Engineer: Which surface does this nanobody cover on its target, the ribosomal processing cysteine protease Prp from Clostridia?

The target sequence: MIKVEFFVDAGDNIRGFSIKGHAEYAEYGRDIVCAAVSAVSQTAVIGLQKLLGKKPEVFQEKGKLVCMLPKDLDGEERKIGEVVFKTMYYGLEAIKNEYEGYLSLIWRRCES

The starting nanobody: QVQLVESGGGLVRPGGSLRLSCAASGSIEAILSMGWYRQAPGKQRELVARITQDGSTSYADSVKGRFTISRDNAKNAVYLQMNSLKPEDTAVYYCNALIVSDEVRDYWGQGTQVTVSS

Here is the predicted structure of the unmutated complex.
């Protein structure tokens, strides 16, 4: 199961996301879901890199991707980040609904 | 579990210098960014300086040209060189790091006092 977590701060501002879990590559159907999740998430990262004046903080290794907004974004850049992340969330939600049991999609509150 | 330990605070005369150090220890997969915040009595905690994994830096306007942040990735450490110190820089300075481990979250040090006084 692919685990996607979106992080929000105390003010309900979206701070970023983490994606992990393709340890079971041999299962039928998982390669399609992994590809779809990768396409949506990488598009979001590219969008942030192109649209924000300050680059997102990204960590990527096999089976794990973390992308967090910089802490010092202004209000306009925070709104851009929110639109990109909401679009990503809605896309992942559609994938989750089509492929039940392959994707977990949750919101987590974090201290910022 | 992750711990941040600050050092290097103290009492210094106006115009003097101090160097703050902070090291992260524990189960760490990556440190996305590290930085320094400060809080004077009765005031809100404010960003002083931050440095990302790729070496990009950000500074508060009040410290630009006087303070320099740097990072040693091999030691999981961040440093703040504070030059031309002013009484207005008096505060508790906190190390912060955005760390990837079993979870993704901010960690804070306990704080180190910097006092600039004649």
């Amino acid at each position: 199961m692919i685990k996607v977590e979106f992080f929000v701060d105390a003010g309900d501002n979206i701070r970023g996301f983490s994606i992990k879990g393709h340890a079971e590559y041999a299962e039928y159907g998982r390669d399609i879901v992994c590809a779809a999740v990768s396409a949506v998430s990488q598009t979001a990262v590219i969008g942030l890199q192109k649209l924000l004046g300050k680059k997102p903080e990204v960590f990527q290794e096999k089976g794990k991707l973390v992308c967090m907004l910089p802490k010092d974004l202004d209000g306009e850049e925070r709104k851009i980040g929110e639109v990109v992340f909401k679009t990503m969330y809605y896309g992942l939600e559609a994938i989750k609904n089509e492929y039940e049991g392959y994707l977990s999609l949750i919101w987590r509150r974090c201290e910022s | 579990q992750v711990q941040l330990v600050e050092s290097g605070g103290g009492l210094v005369r106006p115009g003097g210098s101090l160097r703050l150090s902070c090291a992260a220890s524990g189960s760490i997969e990556a440190i996305l960014s590290m930085g320094w915040y400060r809080q004077a009595p009765g005031k809100q905690r404010e960003l002083v300086a931050r440095i990302t994994q790729d070496g990009s830096t950000s500074y508060a306007d009040s410290v630009k040209g006087r303070f320099t942040i740097s990072r040693d990735n091999a030691k999981n450490a961040v440093y703040l060189q504070m030059n031309s110190l002013k009484p207005e820089d008096t505060a508790v300075y906190y190390c912060n790091a955005l760390i990837v481990s079993d979870e993704v979250r901010d960690y804070w040090g306990q704080g180190t006092q910097v006092t600039v006084s004649s």

Analyst: It covers a hydrophobic patch on the target's strands, F7, F59, V66 and M68, bordered by charged residues including E57, K64 and K71. All structures and binding outcomes here are computed, not measured. Numbering is sequential along each chain, with no antibody scheme.

Engineer: In the binder's CDR3, V100 rests against target F59 and V66. Is binding gained or reduced with V100K?

Analyst: Neither; predicted binding is about unchanged, so the starting design stays. The pose shifts, and the lysine lies against target F7 and forms a salt bridge with E5, while binder E29 loses its bridge to target K64. Gains and losses may cancel.

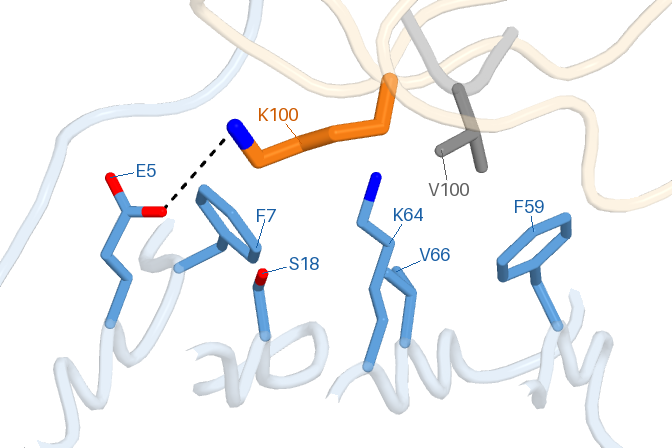
V100K near target E5, F7, F59 and V66, with the old side chain gray, the new one orange and target residues blue. In every panel, a dashed line is a polar contact in that particular model; some don't hold up in repeat predictions, and the text doesn't count them.

Engineer: In CDR1, E29 pairs with target K64 but sits near the like-charged E61. In CDR3, N96 only grazes target K71, and R105 has no lasting contact. If E29I+N96Y+R105Y were made, would binding suffer?

Analyst: No, predicted binding improves, and this becomes the best design so far. I29 rests on target F59, and Y96 on target K71. Y105 lies against target C110 and E111 and hydrogen-bonds to the backbone of S112. Binder R50 also trades its closeness to target K71 for salt bridges with E57 and D72. Less repulsion and more buried surface plausibly help, but no single replacement can take the credit.

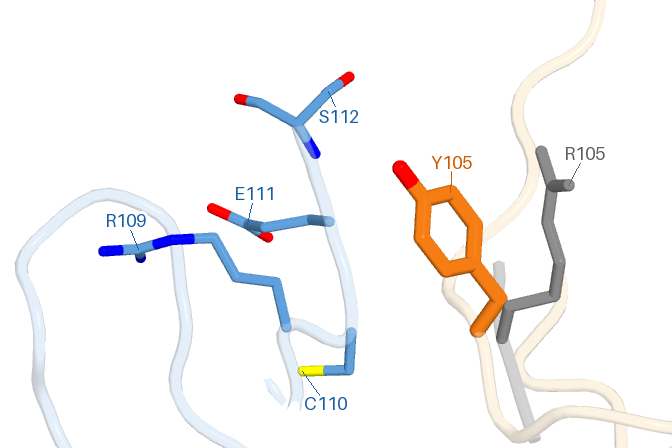
R105Y beside target R109, C110, E111 and S112.

Engineer: S33 in CDR1 hydrogen-bonds to target E57. Does adding S33D leave the target bound more firmly than the best design so far does?

Analyst: Yes, more firmly in the prediction, so S33D is carried forward too. The aspartate sits against target E57, an unpromising meeting of like charges, and binder R50 loses its bridge there. However, binder Q53 gains hydrogen bonds to target E57, and binder L32 moves from target F59 onto E57. The benefit may come through these neighbours.

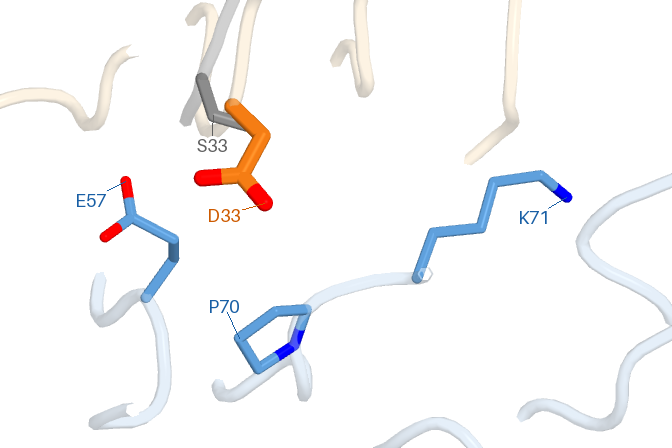
S33D with target E57, P70 and K71.

Engineer: Binder I29 now touches target F59, L32 touches target E57 and M68, and Y105 holds the target's C-terminal tail. What happens to binding with I29V+L32F+Y105G?

Analyst: It is predicted to deteriorate sharply. No reliable pose emerges, so the new contacts are unknown. Glycine removes the ring that meets the tail, valine shortens a contact and phenylalanine may crowd the strands; any of these could contribute.

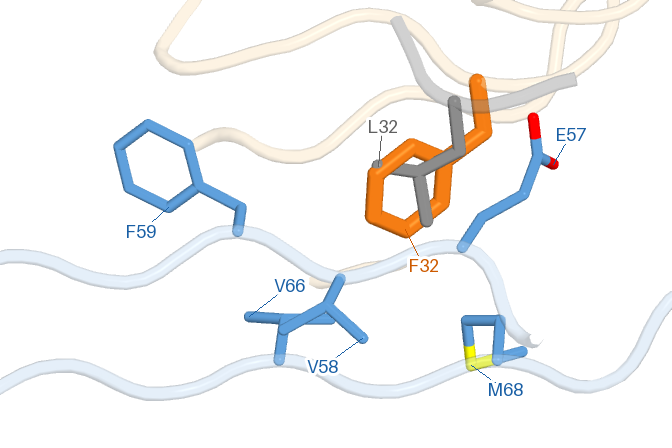
L32F among target E57, F59, V66 and M68.

Engineer: In CDR3, V104 nestles among target F7, V66 and M68, next to Y105 on the tail. Binder D106 forms salt bridges with target R15 and K71 and a backbone hydrogen bond with C110. Evaluate V104H+Y105E+D106R against the best design so far.

Analyst: It is expected to underperform badly, with no dependable pose. Plausibly, histidine is too polar for the patch, glutamate repels target E111, and arginine faces positive charges, though these effects cannot be separated.

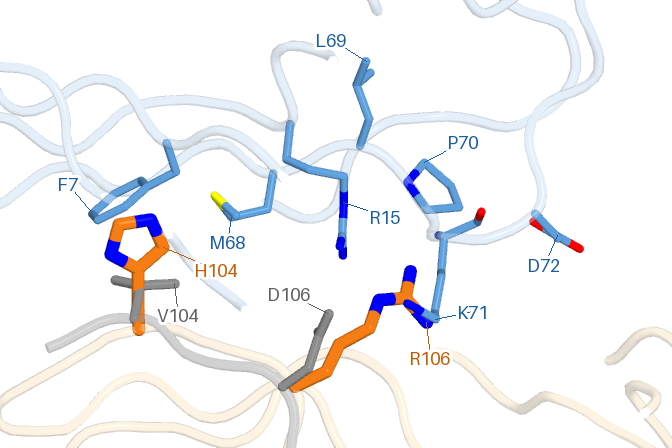
V104H and D106R laid onto the earlier design's pose, near target F7, R15, M68 and K71.

Engineer: Take binder V104 alone, with its contacts to target F7, V66 and M68. Is binding gained or reduced with V104L?

Analyst: Greatly reduced, by prediction, and the binder has no convincing placement. Leucine is also hydrophobic, so shape is the likely issue: the site seems to suit compact, beta-branched valine better than a longer side chain.

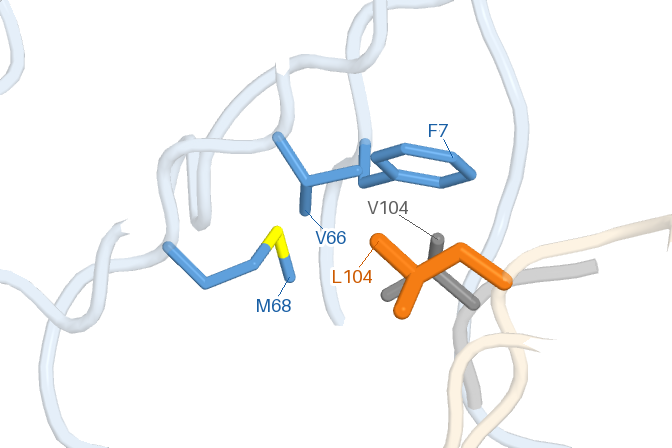
V104L among target F7, V66 and M68.

Engineer: In CDR1, A30 touches target F59 and D33 touches target E57, while Y105 in CDR3 meets the tail. Would binding suffer with A30G+D33S+Y105A?

Analyst: Yes, predicted binding suffers severely, leaving the pose uncertain. Earlier designs dock with serine at 33, so that reversal alone seems an incomplete explanation. Trimming the contacts at binder positions 30 and 105 may add to the cost.

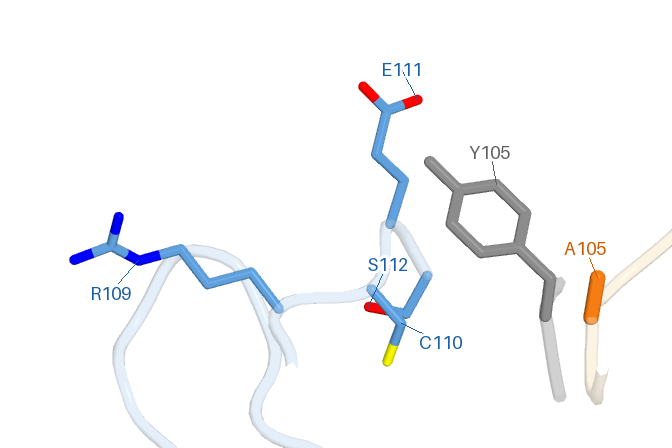
Y105A beside target R109, C110, E111 and S112.

Engineer: In CDR2, T52 leans on target E57, and Q53 hydrogen-bonds to target E57 and the backbone of V58. Binder A30 meets target F59. Does A30N+T52K+Q53K hold the target more firmly?

Analyst: No, far less firmly as modelled, with no trustworthy pose. Lysines near a glutamate look attractive, but may not replace close packing and directional hydrogen bonds. Asparagine could also fit poorly against target F59.

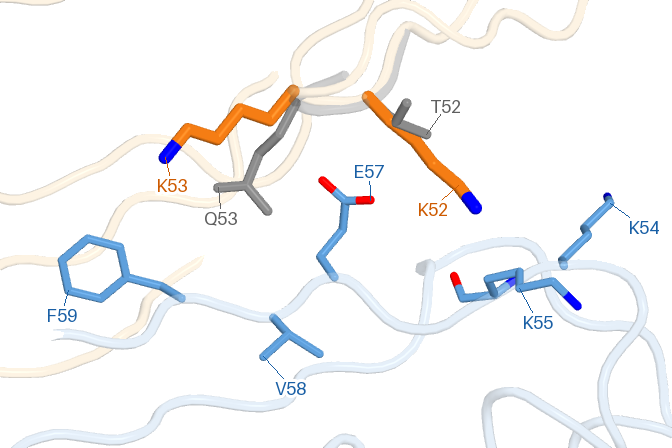
Q53K and T52K laid onto the earlier design's pose, near target K54, K55, E57 and V58.

Engineer: Binder L32 contacts target E57 and M68, V104 sits in the hydrophobic patch, and Y105 bonds to the tail. What happens with L32I+V104A+Y105F?

Analyst: Predicted binding falls steeply, and no clear pose remains. The replacements look mild, yet they move a branch point, shrink a packed side chain and remove a hydroxyl. Together they probably loosen the fit.

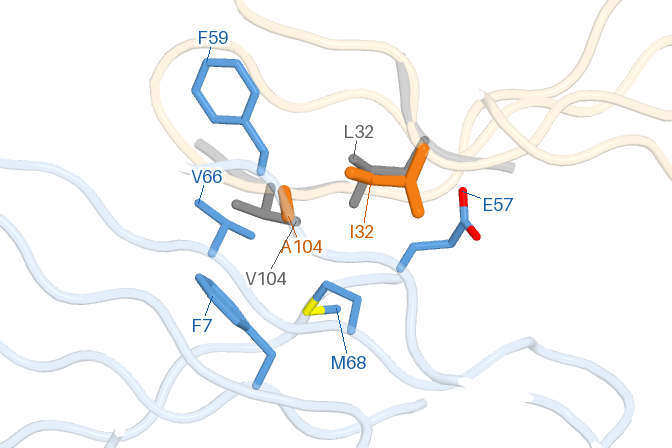
V104A and L32I laid onto the earlier design's pose, near target F7, E57, V66 and M68.

Engineer: Binder L32 and CDR3's L98 both touch target M68, while D106 pairs with target R15 and K71. How does L32F+L98A+D106N compare with the best design so far?

Analyst: It is predicted to fall far short, without a settled pose. Asparagine cannot keep the salt bridges, and enlarging one leucine while shrinking the other may spoil the packing around target M68.

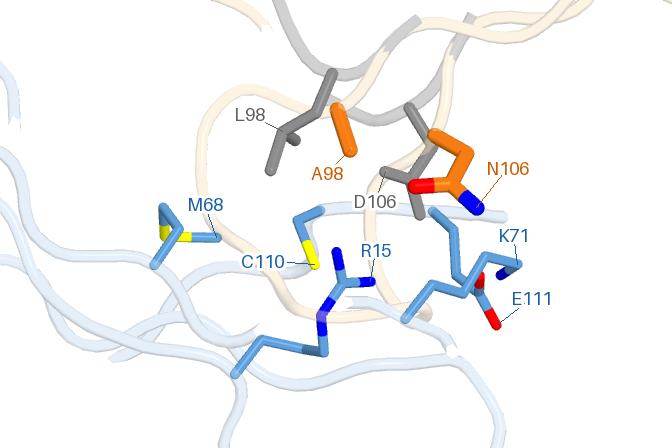
D106N and L98A laid onto the earlier design's pose, near target R15, M68 and K71.

Engineer: Binder L98 lies against target M68. Is binding gained or reduced with L98T alone?

Analyst: Much reduced in the prediction. The binder adopts a different pose, where T98 hydrogen-bonds to target R109. A small polar side chain probably cannot replace leucine against methionine, and a new hydrogen bond need not signal a better interface.

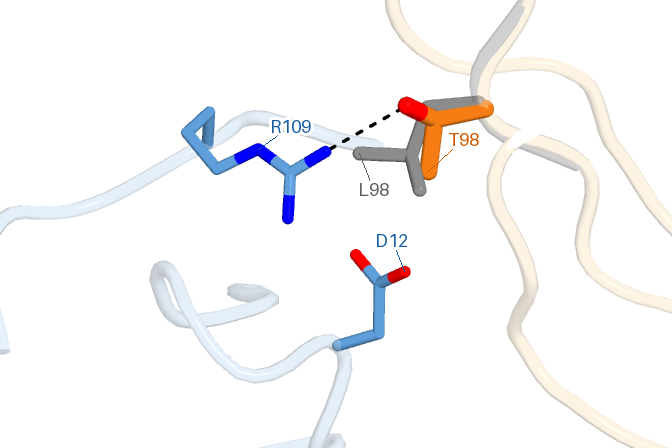
L98T with the old binder laid onto the new pose, near target D12 and R109.

Engineer: Binder A30 touches target F59, Q53 bonds to target E57 and V58, and Y105 lies along the tail. Would A30R+Q53E+Y105W hurt binding?

Analyst: Yes, a large loss is predicted, and the contacts cannot be assigned reliably. Glutamate may repel target E57, while arginine and tryptophan may need more room than their sites offer.

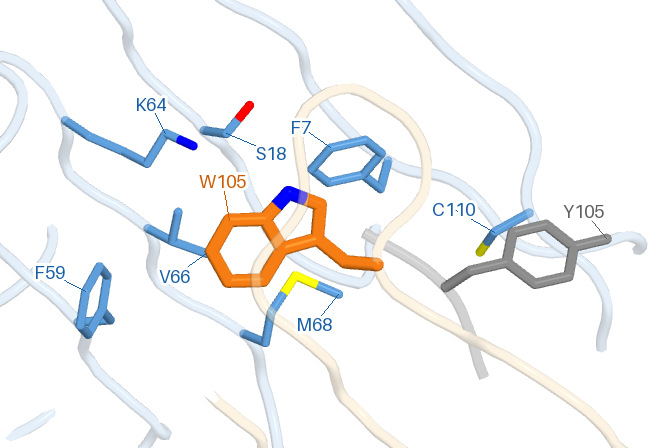
Y105W with target F7, F59, V66, M68 and C110.

Engineer: Binder L32, D33 and Q53 all contact target E57, with L32 also reaching target M68. Is the target bound more firmly with L32S+D33H+Q53R?

Analyst: No, the computed binding is much weaker, with no credible pose. Serine gives up hydrophobic surface, and the larger histidine and arginine may disrupt the arrangement around target E57, despite removing the like-charge pairing.

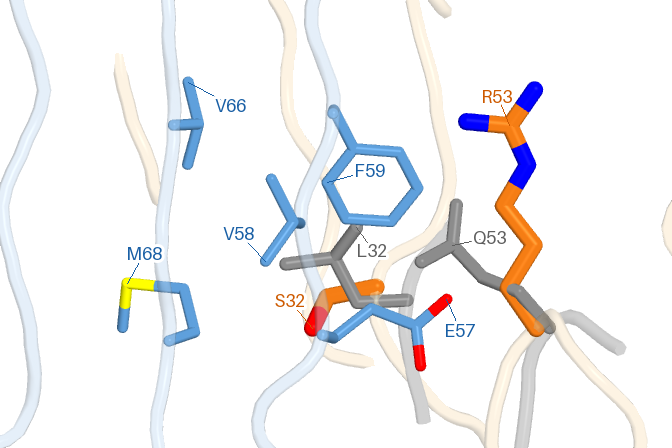
Q53R and L32S near target E57, V58, F59 and M68.

Engineer: Binder D33 sits against target E57, acid beside acid. What happens when the binder carries only D33L?

Analyst: Binding is expected to deteriorate greatly, and the placement becomes uncertain. Since serine and aspartate both allow docking, this position may need a small polar side chain more than relief from repulsion.

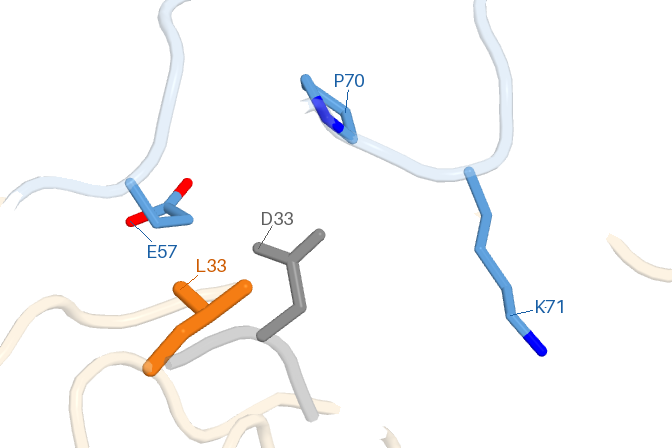
D33L with target E57, P70 and K71.

Engineer: Binder D106 bridges target R15 and K71, but is also near the acidic E111. Evaluate D106K against the best design so far.

Analyst: It underperforms by a wide margin in the prediction, which gives no firm pose. Reversing the charge likely turns attraction to target R15 and K71 into repulsion, outweighing any benefit near E111.

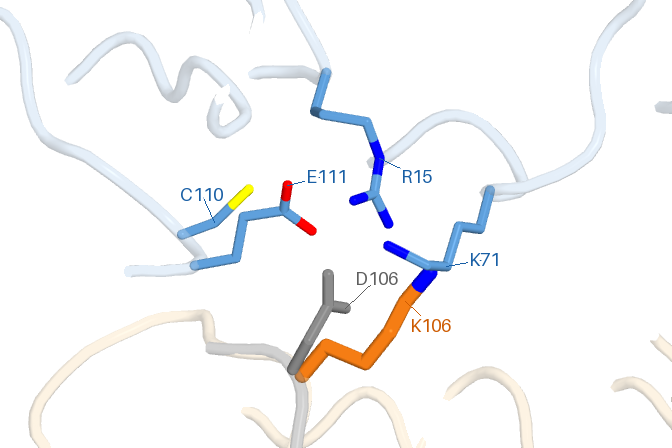
D106K laid onto the earlier design's pose, near target R15, K71, C110 and E111.

Engineer: Y96 in CDR3 rests against target K71. Is binding gained or reduced with Y96F?

Analyst: Predicted binding is heavily reduced, with no reliable docking. Only the hydroxyl is removed, which suggests that polarity matters here, as the original asparagine is polar too. The tyrosine's packing contact does not explain so large a loss.

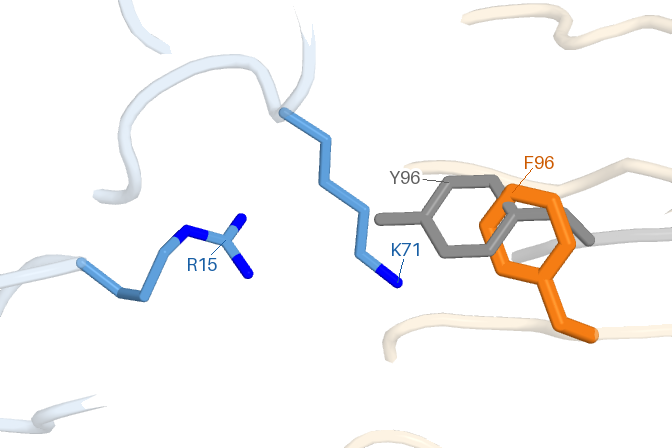
Y96F beside target R15 and K71.

Engineer: Binder L32 and L98 cover target M68, and D106 pairs with target R15 and K71. Would binding suffer with L32E+L98R+D106L?

Analyst: Yes, drastically as modelled, and the pose is unresolved. The likely trouble is mismatched chemistry: charges arrive at a hydrophobic surface, while a hydrophobic side chain replaces a paired charge.

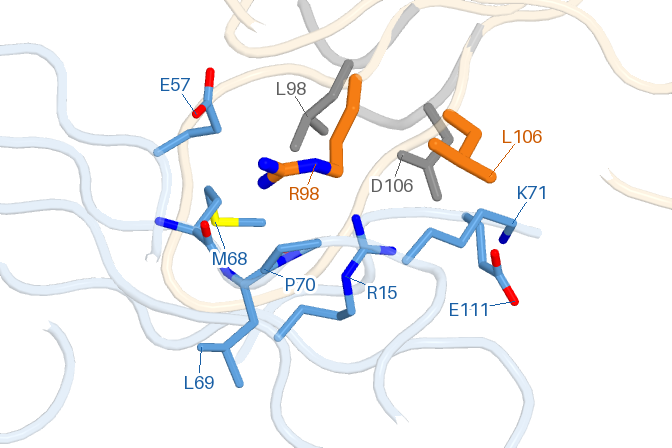
D106L and L98R laid onto the earlier design's pose, near target R15, E57, M68 and K71.

Engineer: Which design is best overall?

Analyst: The one carrying E29I+S33D+N96Y+R105Y. It is predicted to bind far better than the start, with a confidently modelled interface.

Its sequence: QVQLVESGGGLVRPGGSLRLSCAASGSIIAILDMGWYRQAPGKQRELVARITQDGSTSYADSVKGRFTISRDNAKNAVYLQMNSLKPEDTAVYYCYALIVSDEVYDYWGQGTQVTVSS

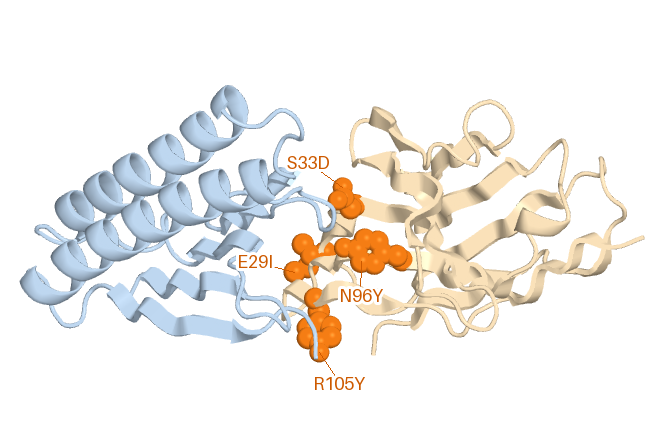
The whole final complex, target pale blue and binder pale orange, with side chains that differ from the start as orange spheres.

Engineer: What does this target want from a binder?

Analyst: The predictions favor closely fitted hydrophobic side chains at the centre: V104 against target F7, V66 and M68, and L98 against target M68. At the rim, they favor an acidic D106 between target R15 and K71, tyrosine at 96 against target K71, and a small polar residue at 33, preferably aspartate, beside target E57.

They also favor I29 and A30 on target F59, L32 on target E57 and M68, T52 and a hydrogen-bonding Q53 at target E57, and Y105 on the tail, though that evidence comes only from combined replacements. Binder position 100 accepts valine or lysine.

They argue against lengthening binder V104, making L98 small and polar, reversing the charge of D106, putting leucine at 33 or removing the hydroxyl of Y96. On this surface, even a conservative replacement can carry a large predicted cost.